Researcher: How can a nanobody grip a largely helical surface where greasy side chains lie among charged and polar ones? The target is succinate dehydrogenase assembly factor 2 from Candidatus Legionella polyplacis.

Target sequence: MINSILSKRYRKIKWRCRRGILELDLIFRKFVNNNISLLSNKQLFFFEILINYDDQVLFDWFMGYKFPSDKNIQNIIETININNFIYK

Starting nanobody, numbered sequentially along the chain: QVQLVESGGGLVQAGGSLTLSCVASGRTDDIIIMGWFRQAPGKEREFVAAISRSGVNTNYADSVKGRFTISRDDAKNTVYLQMNSLKPEETAVYYCAARDRSYGGGMRGNIKYWGQGTQVTVSS

A model of the two together, with the target as the first chain:
Amino acid sequence: MINSILSKRYRKIKWRCRRGILELDLIFRKFVNNNISLLSNKQLFFFEILINYDDQVLFDWFMGYKFPSDKNIQNIIETININNFIYK
Amino acid sequence: QVQLVESGGGLVQAGGSLTLSCVASGRTDDIIIMGWFRQAPGKEREFVAAISRSGVNTNYADSVKGRFTISRDDAKNTVYLQMNSLKPEETAVYYCAARDRSYGGGMRGNIKYWGQGTQVTVSS
């Protein structure tokens, strides 16, 4: 039961992580492939909120041109950037 | 684009401490992450620590947690690695690395800038 629920949740996340901007597609695919099962429940909650933003908003945030007002959204963006820095 | 210069390496006895510095120059406003990797002889380069531009988010390899601390000084464009309780197996060349926001430059994306490395030798 619980493993089936997590599997469905992860499939939905992976599907929504495909983006129309190449940089975002690469950022999310690298992060999801390496890290999705390691996220805390809080991190996963805010990650799911994050991926519902439009590509241009996400691009500006990930590239550091603009900053979200929500500290939890800023925190998950920085977590993604650090994890993608660590791994090949 | 971005140049990284490490300093502070040297010889230290086991249990001792050492502080590494990495000074960034060039297009430093574009840097979003800085960190440290190390390479022991005959081994692949491995992650040690990283810090976000904001300084709020840090990450450490499990082997160094509680003993190493990464920090930054924005005014000097400098990142520090405080290494305490050093062990002989931590003998390696330590490399500073950075990632900038110019993501689209590489074929596979995420290109890191690297310093020349600084040798740390921990004697028994």

Modeller: It has to cover the grease without stranding polar groups. Initially, binder CDR1, CDR2 and framework residues meet the target stretch from E78 to I86, while CDR3 also reaches target I27 and M63. All structures and binding effects here are computed, not measured. Each mutant is compared with the reference, the best design so far.

Researcher: Do binder edits G35N in CDR1 and N59P in CDR2 help or hurt?

Modeller: They are predicted to hurt badly, leaving no reliable pose. G35 grazes target F85 and N59 rests against target I82 and I86. Asparagine may crowd the first spot, or proline may distort the backbone at the second. Neither is kept.

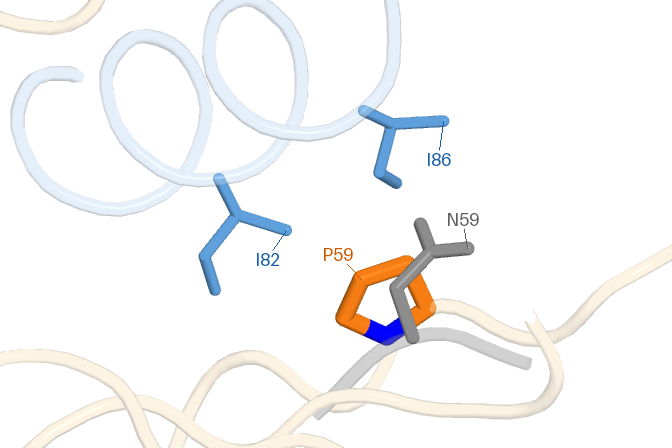
N59P beside target I82 and I86, with the old side chain gray, the new one orange and target residues blue. In every panel, a dashed line is a polar contact in that particular model; a bond that most other predictions lack is treated as absent in the text.

Researcher: Is I33V in CDR1 likely to make the binder stickier?

Modeller: Yes, likely stickier, so it becomes the reference. Valine touches target N81, I82 and F85 just as isoleucine does, and binder N110 gains a hydrogen bond to target K30. The smaller side chain may let the surfaces settle together.

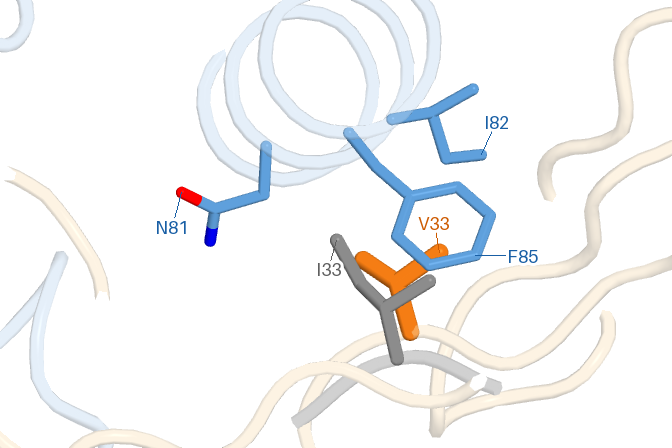
I33V with target N81, I82 and F85.

Researcher: Is Y103F in CDR3 predicted to give the better binder?

Modeller: No, it is predicted comparable, and Y103 stays. In this reference the tyrosine has no stable partner. Phenylalanine, lacking the hydroxyl, meets target I27, but that apparently adds little.

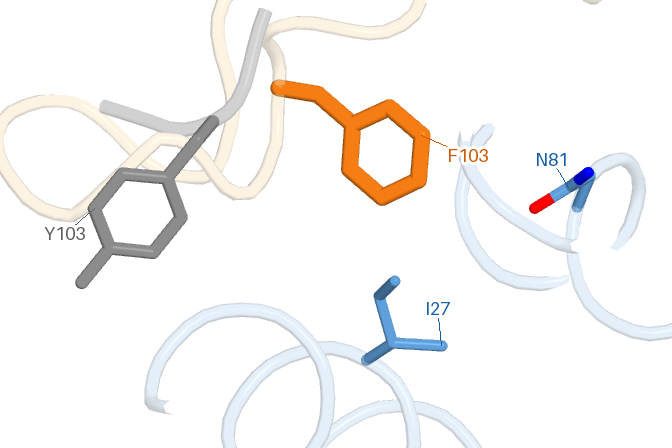
Y103F near target I27 and N81, with the old binder laid onto the new pose.

Researcher: Good or bad for binding: N57V in CDR2 with G104I in CDR3?

Modeller: Good, by prediction, and both carry forward. V57 gives up asparagine's hydrogen bond to target E78 but lies against N75, E78 and I82. I104 reaches target I27, M63 and N81, where glycine has no lasting contact. Extra nonpolar coverage plausibly helps, though the credit cannot be divided.

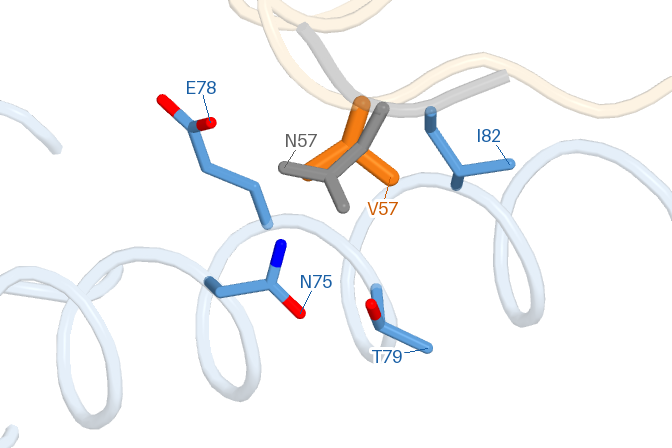
N57V among target N75, E78, T79 and I82.

Researcher: Does I32L in CDR1 with R108L in CDR3 improve on the reference?

Modeller: No, the prediction is roughly equal, so the reference stands. L108 finds target L26 and I27, where arginine has no steady partner, and binder S54 adds a backbone hydrogen bond to target E78. But L32 only skims target F62, M63, G64 and N81, whereas isoleucine sits against N81. Gains and losses may cancel.

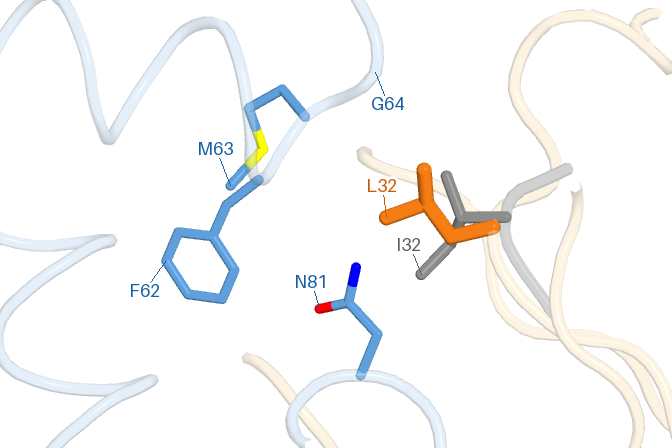
I32L near target F62, M63, G64 and N81.

Researcher: How do you rate I32L together with S52K and S54A in CDR2 and R101K in CDR3?

Modeller: They hurt greatly in the prediction, with no credible pose, and are dropped. Both serines hydrogen-bond to target E78, and R101 to the target M63 backbone. Lysine could in principle pair with glutamate, but may be too long here, and alanine has no hydroxyl. No single edit can be blamed.

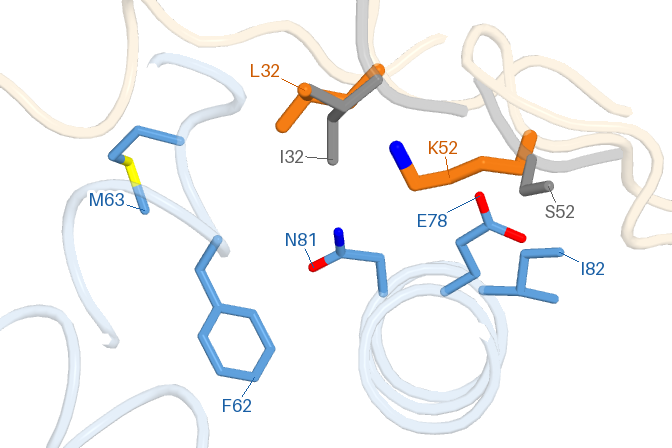
S52K and I32L near target F62, M63, E78, N81 and I82.

Researcher: Are S52I and R53L in CDR2 likely to make it stickier?

Modeller: No, likely far less sticky, with no dependable pose, so both are discarded. R53 has no consistent contact, whereas S52 bonds to target E78 and touches I82. I suspect the bulkier isoleucine, which cannot supply that bond, but it is not isolated.

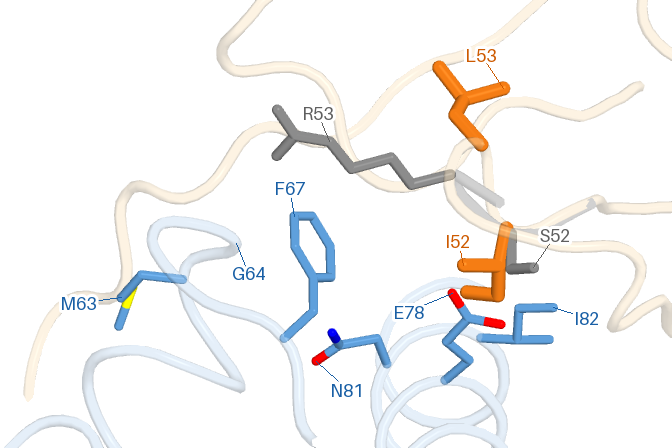
S52I and R53L near target F67, E78, N81 and I82, with the mutant laid onto the earlier pose.

Researcher: Is the N59V mutant predicted to be the better binder?

Modeller: No, predicted comparable, and N59 stays. Valine keeps the contacts with target I82 and I86 but lacks the hydrogen bond that asparagine now makes to target N83. That bond seems dispensable.

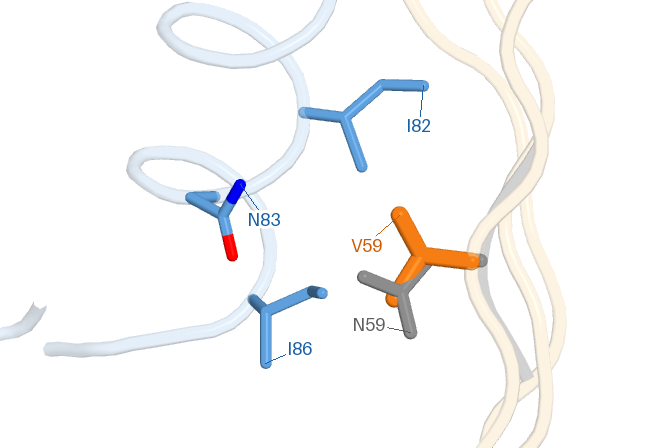
N59V with target I82, N83 and I86.

Researcher: Is S52W good or bad for binding?

Modeller: Very bad, as modelled, so serine stays. Tryptophan still hydrogen-bonds to target E78 and touches I82, and it adds N81. However, binder I32 and V33 lose target N81, and V57 loses N75. The large ring seems to displace its neighbours, so keeping the bond is not enough.

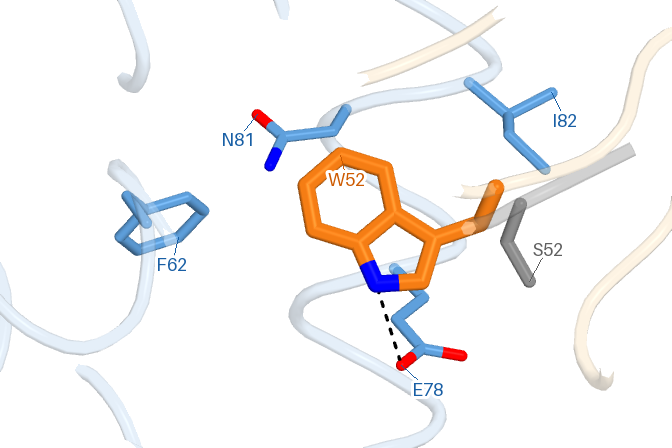
S52W among target F62, E78, N81 and I82.

Researcher: Is S52W combined with I104V an improvement?

Modeller: No, a large predicted step backward, and neither is kept. The tryptophan behaves as before, with the same neighbouring losses. V104 holds target I27 and M63 but no longer reaches N81. S52W alone suffices for a large drop, so this says little about valine.

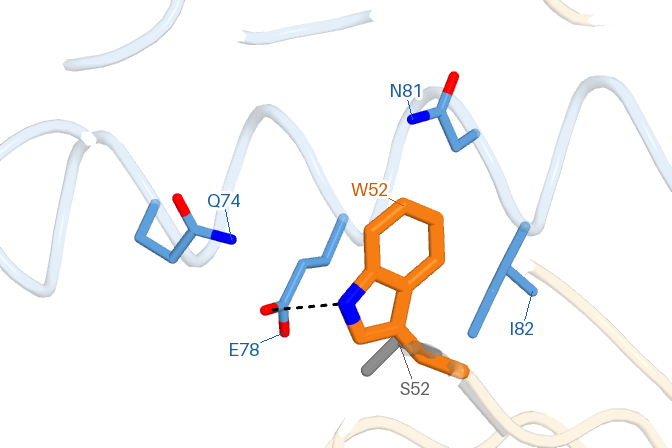
S52W near target Q74, E78, N81 and I82.

Researcher: Do V33L in CDR1 and A50R in CDR2 help or hurt?

Modeller: They are expected to hurt severely. No convincing pose emerges, and the reference is unchanged. V33 and A50 both lie against target F85, with V33 also on N81 and I82. Larger side chains probably overfill that space, and arginine would bring charge into it, but either could be responsible.

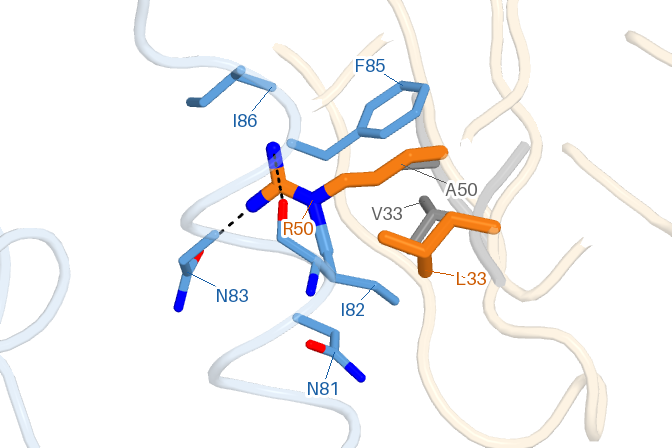
V33L and A50R near target N81, I82, N83, F85 and I86.

Researcher: Is I32L likely to make it stickier when joined by R99I, Y103W and R108L in CDR3?

Modeller: Yes, likely stickier, and the whole set enters the reference. I99 keeps arginine's contact with target F85 while removing a positive charge near target K30. Previously unengaged positions find partners: W103 meets target N84 and F85, and L108 meets L26, I27 and K30. L32 only brushes target F62 and N81.

Elsewhere, binder I104 gains target E23 and F62, and M107 gains L26, while K112 lets go of F85 and V57 of N75. Since I32L with R108L was neutral earlier, I infer that R99I, Y103W or the combination matters, perhaps through less repulsion and more nonpolar coverage.

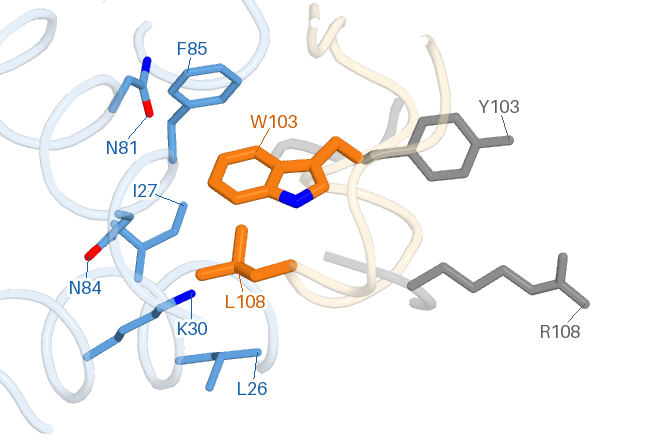
R108L and Y103W near target L26, I27, K30, N84 and F85, with the old binder laid onto the new pose.

Researcher: Is A98I in CDR3 predicted to give the better binder?

Modeller: No, predicted worse, so alanine stays. Either residue only grazes target F85. Binder L32 gains target M63, but V57 loses T79, and the hydrogen bonds from N59 to target N83 and from R101 to the target G64 backbone disappear. The bulk may shift the loops.

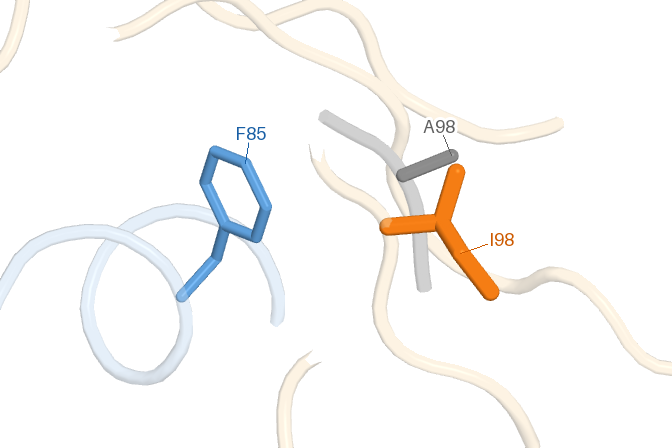
A98I beside target F85.

Researcher: Good or bad: M107R in CDR3?

Modeller: Neither, by prediction, and methionine stays. Arginine keeps target L22 and L26, presumably through its hydrocarbon stem, but loses contact with E23 despite the opposite charge. Binder V57 regains target N75.

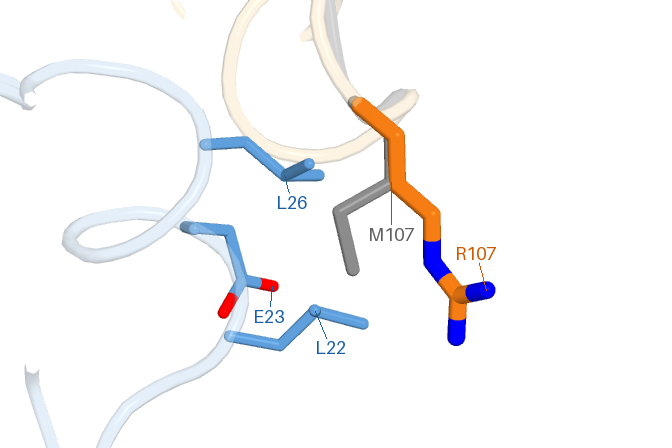
M107R with target L22, E23 and L26.

Researcher: Do R101P and G105R in CDR3 improve on the reference?

Modeller: Yes, a predicted improvement, and both are adopted. P101 still touches target M63 but gives up arginine's Y65 contact and its hydrogen bonds to the M63 and G64 backbone. Position 105 goes from skimming target E23 to lying against M63 and hydrogen-bonding to Y65. The new arginine may take over part of the old one's role while proline stiffens the loop, though neither edit is isolated.

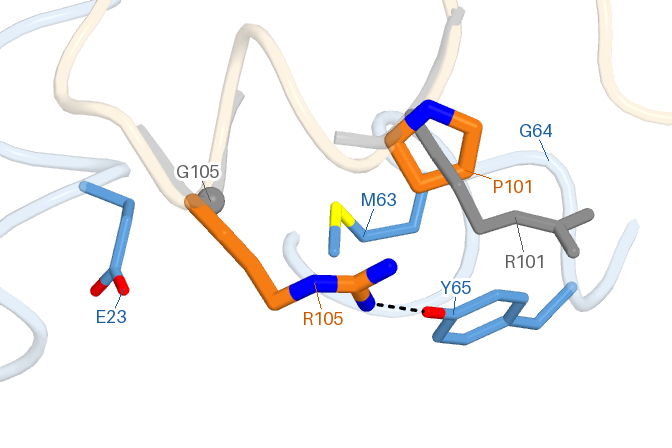
R101P and G105R near target E23, M63, G64 and Y65.

Researcher: How do you rate V56G in CDR2 with M107R?

Modeller: Neutral in the prediction, so neither is kept. Position 56 only brushes target N75, with or without a side chain. R107 again keeps target L22 and L26 without E23, and binder L108 loses L26. These edges seem tolerant.

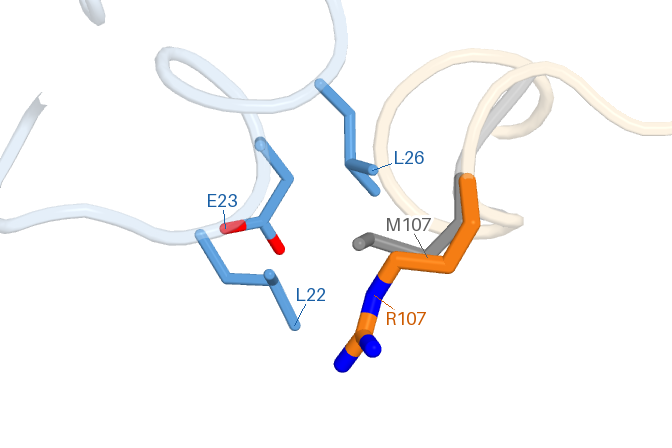
M107R beside target L22, E23 and L26.

Researcher: Which design is best overall?

Modeller: The one carrying I32L, I33V, N57V, R99I, R101P, Y103W, G104I, G105R and R108L. It is predicted to bind far better than the start, with a confidently modelled interface.

Final sequence: QVQLVESGGGLVQAGGSLTLSCVASGRTDDILVMGWFRQAPGKEREFVAAISRSGVVTNYADSVKGRFTISRDDAKNTVYLQMNSLKPEETAVYYCAAIDPSWIRGMLGNIKYWGQGTQVTVSS

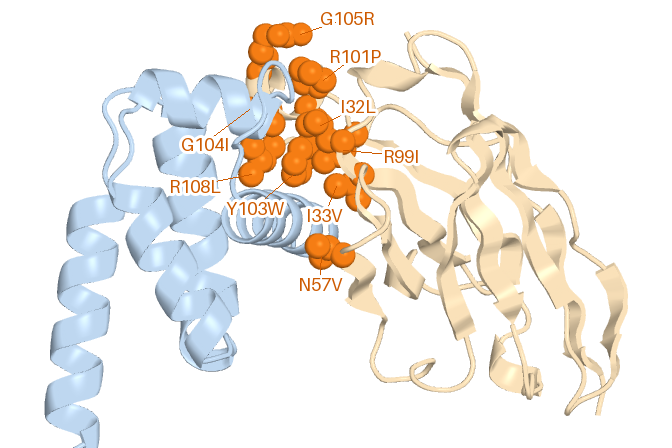
The final complex, with the target pale blue, the binder pale orange and side chains that differ from the start as orange spheres.

Researcher: What does this target want from a binder?

Modeller: The predictions favor a close nonpolar fit around target I82, F85 and I86, provided by compact V33, A50 and V57, framework F37 and F47, and I99 and W103 in CDR3. Target E78 is served by small hydrogen-bond donors, binder S52 and S54. Target L26, I27 and M63 suit nonpolar CDR3 residues such as I104 and L108, with P101 on M63 and R105 bonding to target Y65. Binder positions 56, 59 and 107 tolerate some change.

The predictions argue against bulk at binder positions 52 and 98. Less certainly, because those edits come in groups, they disfavor enlarging 33, 35 or 50, proline at 59, and a positive charge at 99 near target K30.